Side-chain choices for a minibinder against FlgN

A binder on a helical surface must cover nonpolar patches without stranding nearby charged groups away from water. The bacterial flagellar protein FlgN poses this problem with helices that mix leucine, valine and alanine with glutamate and arginine. Our binder has 71 residues and three helices. Every structure and binding outcome here is a computed prediction, and none has been measured in the laboratory.

Target sequence: MTSSDPASAELHELLSRELDLMDQLADVMQRKQRLLVASSTAGLAELSHQEEELAQRLARLERQRIALVARQHGLDPQDAARLSAAESSGDAQLDELAGGMRLRIDELQQLQDDNRVLTERLVEYGELVLRLVTQGEGQPGYNSHGRPAEGSRRELLNCRV

Starting binder: MKLTKKGREEALSKLKEQMEVLKEMGFSFDDDDDDDDDDDAERYEKLAKKYRKAHGKGTEKAIKYLKKLIR

Predicted starting complex, target first:
């Protein structure tokens, strides 16, 4: 199963733990995405807290992996951090694990990109409401400056329901 | 155009709800510079700036490191 080398087994275990954390992070980000799509704020802060905690746990495991690789190869930590999983070991079991991690990284990147857009929309909605309130107070001053008057008013804000 | 008094009150209520959402989403928004004299619009702009600067940074870093590991 594992190689007869105990050092390879230790690296395999750390990468397996990272893979498990990546699955947990993806689950949290998927739940966060569903709330954002539904325009629901209930529980959003809790999911954001869990996301940050999982990201921190991944960073701690990555530091442990770098220290392990540095010890195994006689490298300082900066050089060990440059090695990929494949460069750290030629073990075929690590190739399968790396493949699984690559798929999860692609999913995490897509989730991060999607959630960034959705969350920016939440912030932009608040900025639209802010502009609406400012138009209601009369903004002739910044129009007299002339620079971004129409851009600041946005046509959507001028079309009231 | 201009909001009615009722429309202004509704917009301000929605802005306050958004501020609570931003506060719920960000632990690093401790509002160390919070000024009780700020109106709701100024408070929202401050929260939005802090949110954009800080949100998702840990996750971005984690993904970046994992990409290097698997390259």
């Amino acid at each position: 199963m594992t190689s007869s080398d105990p050092a390879s087994a230790e690296l395999h275990e750390l990468l397996s733990r990272e893979l498990d954390l990546m699955d947990q992070l993806a689950d949290v980000m998927q739940r966060k995405q569903r709330l954002l799509v539904a325009s629901s704020t209930a529980g959003l802060a809790e999911l954001s807290h869990q996301e940050e905690e999982l990201a921190q746990r991944l960073a701690r495991l990555e530091r442990q992996r770098i220290a392990l690789v540095a010890r195994q190869h006689g490298l300082d930590p900066q050089d060990a951090a440059r090695l990929s999983a494949a460069e750290s070991s030629g073990d075929a079991q690590l190739d399968e694990l790396a493949g699984g991690m690559r798929l999860r990284i692609d999913e995490l990147q897509q989730l991060q990109d999607d959630n960034r857009v959705l969350t920016e929309r939440l912030v932009e909605y608040g900025e639209l409401v802010l502009r609406l309130v400012t138009q209601g107070e009369g903004q002739p001053g910044y129009n007299s400056h002339g620079r971004p008057a129409e851009g600041s008013r946005r046509e959507l804000l001028n079309c009231r329901v | 155009m201009k909001l009615t008094k009722k429309g202004r009150e509704e917009a301000l209520s929605k802005l306050k709800e958004q501020m609570e959402v931003l506060k719920e989403m960000g632990f690093s928004f401790d509002d160390d510079d919070d000024d009780d004299d700020d109106d709701d619009a100024e408070r929202y702009e401050k929260l939005a700036k802090k949110y954009r600067k800080a949100h998702g940074k840990g996750t971005e870093k984690a993904i970046k490191y994992l990409k290097k590991l698997i390259r």

Each variant is made from, and compared with, the baseline, meaning the best design so far.

1. Q: Which is predicted to bind more tightly, the A62D variant or the baseline? A: The baseline, by a wide margin. Binder Ala62, in the third helix, rests against target Ala55; with aspartate there, no reliable complex emerges. Aspartate favors helices poorly and holds its charge close to the backbone, either of which might explain the loss. Alanine stays.

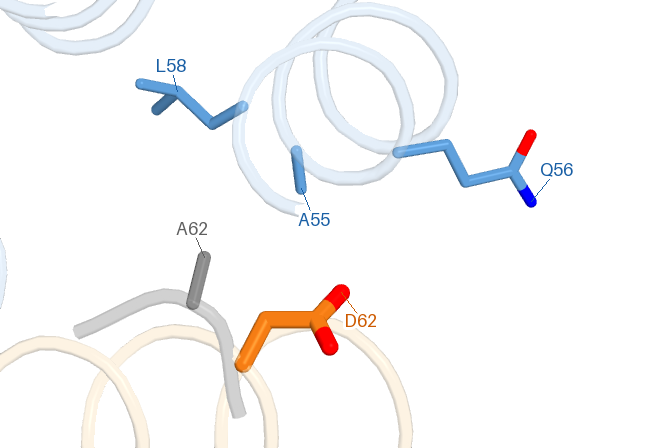
A62D near target Ala55, Gln56 and Leu58, with the old side chain gray, the new one orange and target residues blue. These views use one predicted model apiece and draw its polar contacts as dashes; a bond that most other predictions lack is treated as absent in the text.

2. Q: Are E45Y and I70W worth making together? A: Probably, since a gain in binding is predicted. In the binder's second helix, Glu45 has no lasting contact, and Tyr45 only grazes target Glu127. In the third, Trp70 keeps isoleucine's contacts with target Ala98, Met101 and Ile105, gives up Arg102, and reaches Leu19 and Ala85. The broad ring plausibly fills this nonpolar patch better, though neither replacement is tested alone. Both enter the baseline.

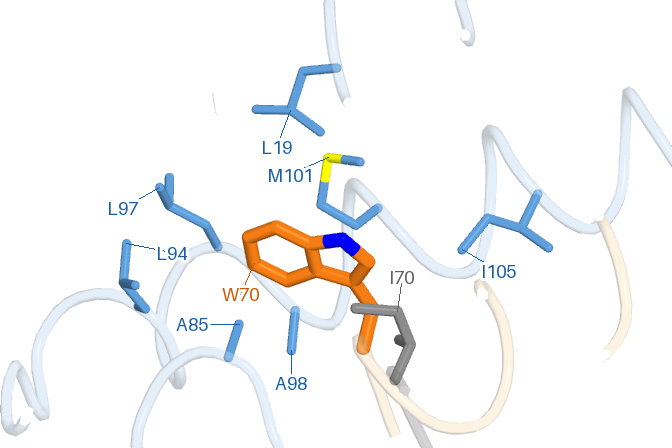
I70W among target Leu19, Ala85, Ala98, Met101 and Ile105.

3. Q: Do E24T and Y45R strengthen or weaken the modelled complex? A: Neither. Binder Thr24, in the first helix, adds packing against target Ala45 and keeps the hydrogen bond to His49, which comes from the backbone and needs no particular side chain. Binder Arg45 brushes target Leu130 as lightly as tyrosine brushes Glu127. The baseline stands.

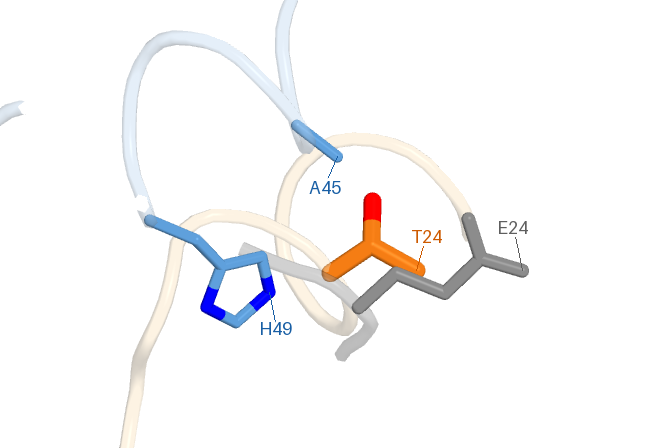
E24T beside target Ala45 and His49.

4. Q: Assume A62E and Y65F are introduced. Is binding predicted to drop? A: No, it should stay level. The binder shifts, and its residue 62 trades target Leu58 for Ala59. Binder Phe65 loses tyrosine's hydrogen bond to the target Leu58 backbone and its packing on Leu58 and Glu62. Negative charge is thus tolerable at binder position 62 in this setting, perhaps because glutamate reaches farther toward water than aspartate and suits a helix better. Neither replacement is kept.

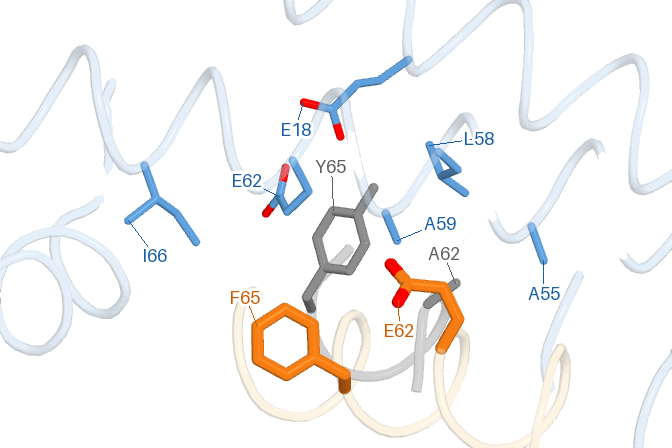
Y65F and A62E near target Leu58, Ala59 and Glu62.

5. Q: Up, down or flat: how do M25L and L69F affect predicted binding? A: Flat. Binder Leu25 keeps methionine's contact with target Leu44, exchanges Ala45 for Thr119, and makes a backbone hydrogen bond to Ser48. Binder Phe69 adds target Leu15 to leucine's partners, Arg65, Ser84 and Ala85. Both swaps preserve nonpolar character, and small gains may offset small losses elsewhere. The baseline is unchanged.

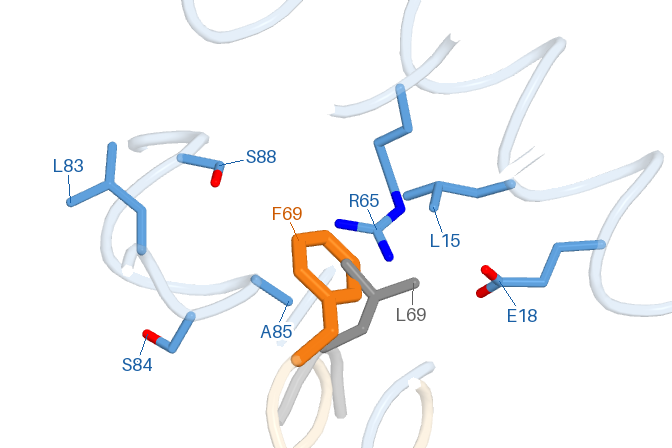
L69F near target Leu15, Arg65, Ser84 and Ala85.

6. Q: Would V21M with A41V make the binder better or worse? A: Neither, by prediction. In the binder's first helix, Met21 reaches beyond valine's partner, target Thr41, to Leu44 and Leu122. In the second, Val41 meets target Leu130 just as alanine does. The contacts do not explain why the wider packing earns nothing. Both replacements are set aside.

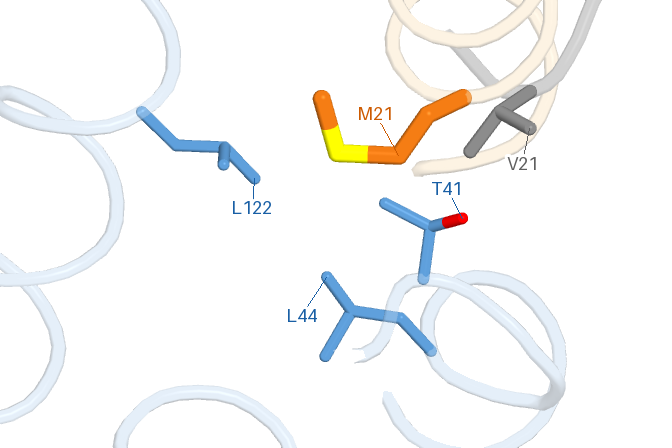
V21M with target Thr41, Leu44 and Leu122.

7. Q: Which is expected to bind more tightly, the baseline or a variant with Y44H, R52Q and L66Y? A: The baseline, by far. Binder Tyr44 lies on target Gly126 and Glu127 and hydrogen-bonds to the Val123 backbone. Binder Arg52 forms salt bridges with target Glu120 and Glu127, while binder Leu66 nestles against target Met22 and Ile105. The variant has no dependable placement. A smaller ring, a lost charge or crowding by the new tyrosine could each be responsible, and all three replacements are dropped.

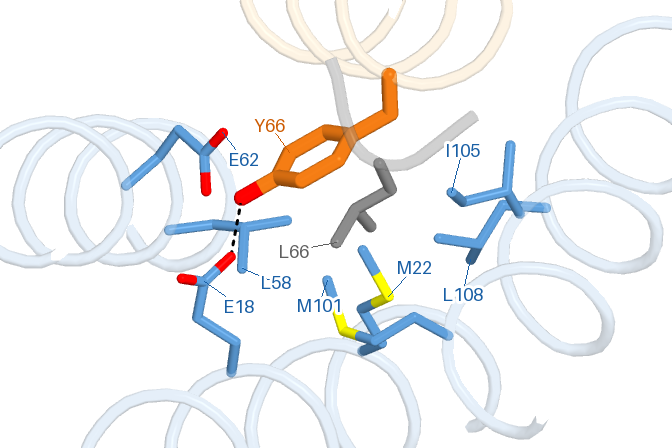
L66Y among target Met22, Leu58, Met101, Ile105 and Leu108.

8. Q: Is E60R with L69F worth adopting? A: Not for binding, as no change is expected. Binder Glu60 only skims target Gln112 and Arg116, whereas Arg60 leans on Gln112. Binder Phe69 again reaches target Leu15, but binder Tyr65 loses its hydrogen bond to the target Leu58 backbone. Phenylalanine has now brought no net gain in two settings, and the baseline remains.

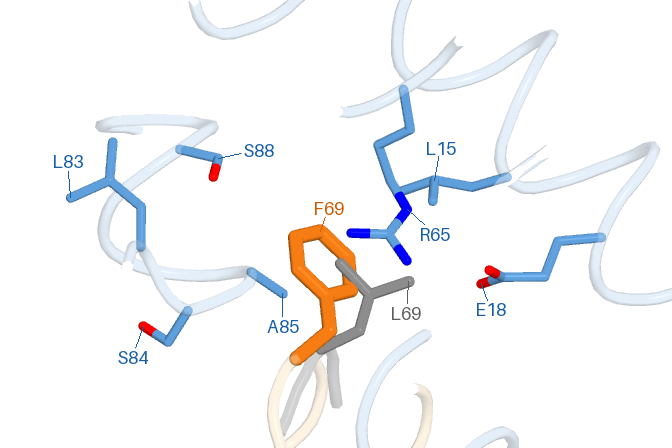
L69F beside target Leu15, Arg65 and Ala85.

9. Q: Do Y44F, L69W and W70L strengthen or weaken the predicted complex? A: They do neither. Binder Phe44 loses the hydrogen bond to target Val123 but still covers Gly126 and Glu127, suggesting that the ring matters more than the hydroxyl. Binder Leu70 gives up target Leu19 and Ala85, while binder Trp69 gains target Leu15, Met101 and a hydrogen bond to Ser88. One tryptophan may be standing in for the other. None is carried forward.

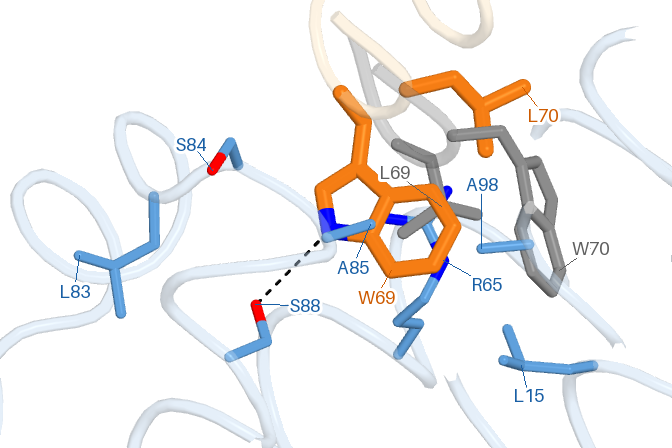
L69W and W70L near target Leu15, Ala85, Ser88 and Ala98.

10. Q: Suppose Y44L, Y65E and W70I are made. Is binding predicted to drop? A: Yes. Binder Leu44 retains only target Glu127. Binder Glu65 loses tyrosine's hold on target Leu58 and barely reaches Glu62, a like charge. Binder Ile70 regains target Arg102 but loses Leu19, Ala85 and Ala98. Removing three aromatic rings probably leaves too much surface uncovered, though their shares cannot be separated. The baseline keeps all three rings.

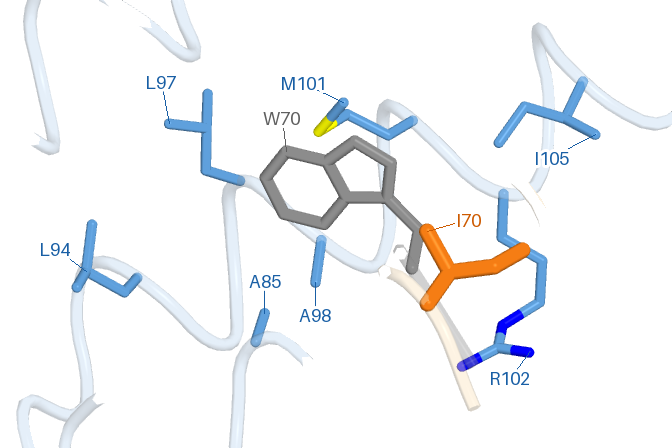
W70I near target Ala85, Met101, Arg102 and Ile105.

11. Q: Up, down or flat: what does K67S do to computed binding? A: Flat. In the binder's third helix, Lys67 lies against target Ile105 and hydrogen-bonds to Gln109. Serine loses the packing but keeps the bond, so a short polar group seems sufficient. Lysine is retained.

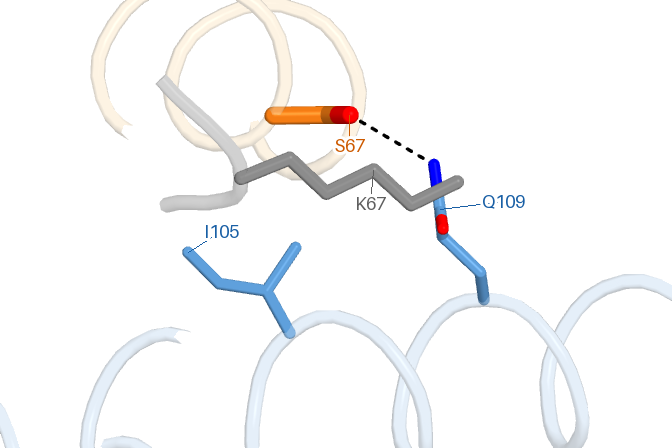
K67S beside target Ile105 and Gln109.

12. Q: Would E24M make predicted binding better or worse? A: Neither. Binder Met24 touches target Ala45, but the backbone hydrogen bond to His49 disappears, and neighboring binder Met25 loses its own contact with that alanine. As with threonine, new packing here brings no net benefit. Glutamate stays.

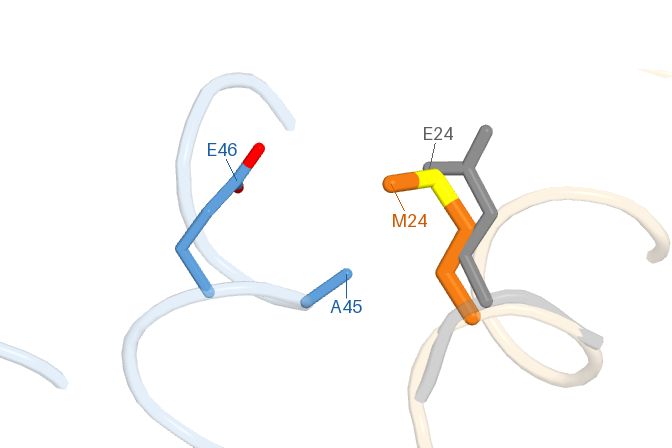
E24M near target Ala45 and Glu46.

13. Q: Compare the baseline with a variant carrying L22A, Y44D and R52L: which is predicted to bind more tightly? A: The baseline. Binder Ala22 loses leucine's faint contact with target Val123, and binder Asp44 keeps none of tyrosine's partners. Binder Leu52 still meets target Val123 but cannot form salt bridges with Glu120 and Glu127. The binder shifts, and its Tyr45 now hydrogen-bonds to the target backbone. Removing a positive charge and adding a negative one near these glutamates plausibly hurts, though no replacement is isolated. The variant is discarded.

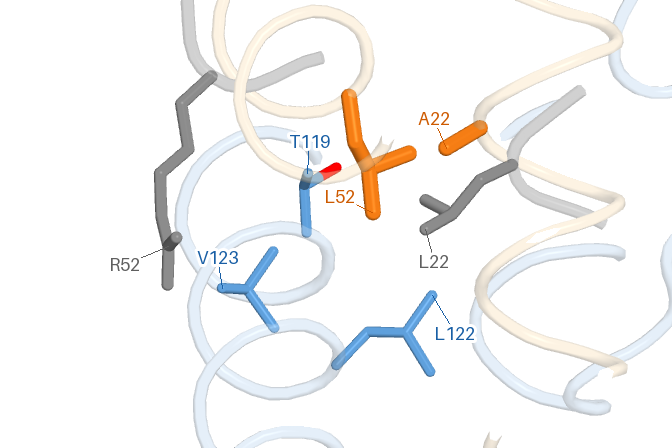
R52L and L22A near target Thr119, Leu122 and Val123, with the old binder superimposed on the new pose.

14. Q: Are Q18I, A41I and R71L worth making together? A: Probably, as binding is predicted to improve. Binder Ile18, in the first helix, extends glutamine's contact with target Leu122 to Tyr125 and Gly126. Binder Ile41 adds target Thr134 to Leu130. At the binder's tip, Leu71 surrenders arginine's hydrogen bonds and its salt bridge with target Glu87, packing instead on Arg102 and Ile105. The pose shifts, and added nonpolar burial may outweigh the lost polar links. The three share the credit and enter the baseline.

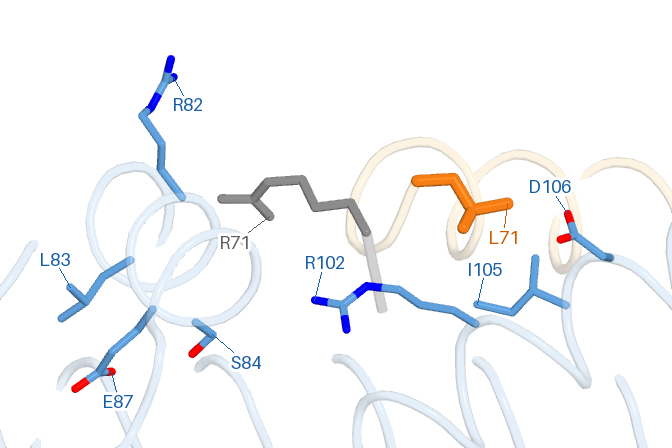
R71L near target Arg82, Glu87, Arg102 and Ile105.

15. Q: Does Y51F strengthen or weaken the complex? A: It is predicted to strengthen it. In the binder's second helix, Tyr51 touches target Val123, while phenylalanine also reaches Thr119. Shedding a hydroxyl with no bonding partner on the target may let the ring settle better. The gain comes despite binder Gly58 and Thr59 losing backbone hydrogen bonds to target Glu52. Phe51 joins the baseline.

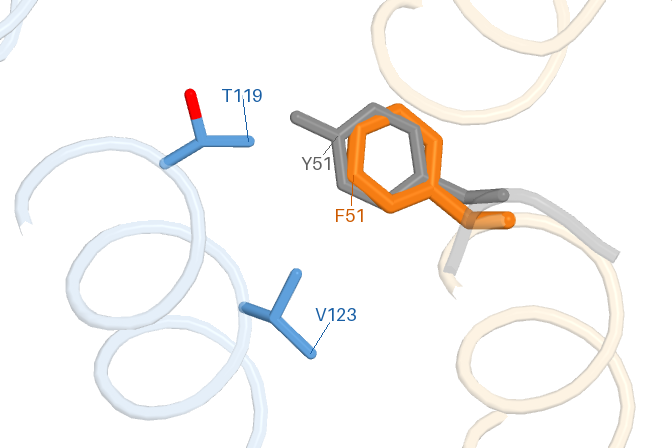
Y51F against target Thr119 and Val123.

16. Q: Assume L69D is introduced. Is binding predicted to drop? A: No, it is expected to hold level. Binder Leu69 now rests on target Glu62 and Ile66. Aspartate loses the isoleucine contact and sits close to the glutamate's like charge. The contacts do not explain this tolerance, although water near the helix end might soften the repulsion. Leucine stays.

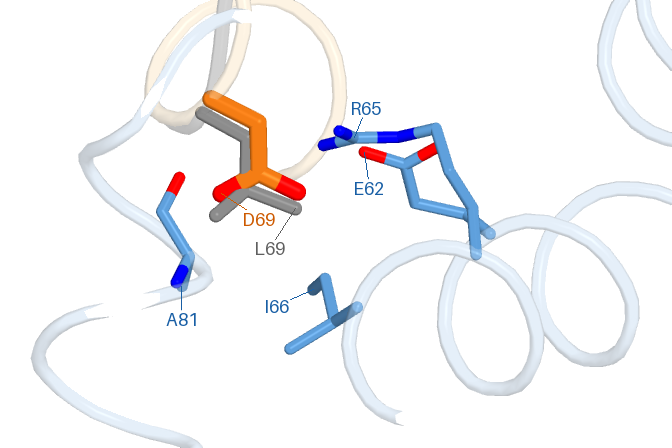
L69D near target Glu62, Arg65 and Ile66.

The best design overall carries Q18I, A41I, E45Y, Y51F, I70W and R71L, and its predicted binding is far better than the starting design's.

Final binder: MKLTKKGREEALSKLKEIMEVLKEMGFSFDDDDDDDDDDDIERYYKLAKKFRKAHGKGTEKAIKYLKKLWL

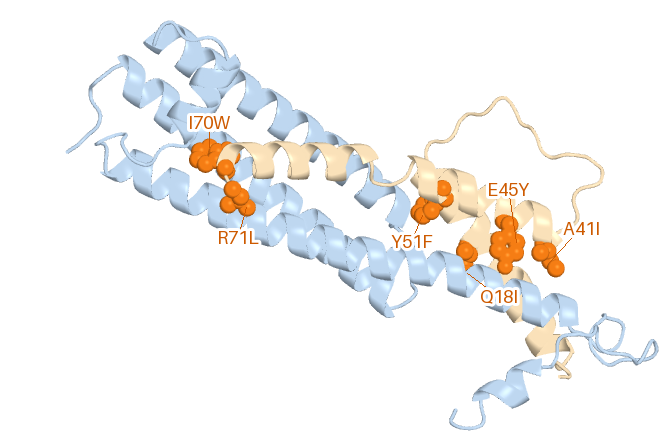
The final complex, with the target pale blue, the binder pale orange and side chains that differ from the start as orange spheres.

The predictions favor nonpolar coverage of two target regions. Along target residues 119 to 130, they favor isoleucine at binder positions 18 and 41, an aromatic ring at 44 and phenylalanine at 51, with binder Arg52 pairing with target Glu120. Around target Met101, Arg102 and Ile105, they favor large hydrophobic side chains, supplied by binder Leu66, Trp70 and Leu71. Of the adopted replacements, only Y51F shows its benefit alone.

Binder positions 24, 67 and 69 appear permissive, and extra contacts there or at 21 bring no predicted gain in the variants tried. The predictions argue against aspartate at binder position 62, against stripping the rings from 44, 65 and 70 together, and against combinations that remove both the ring at 44 and the positive charge at 52.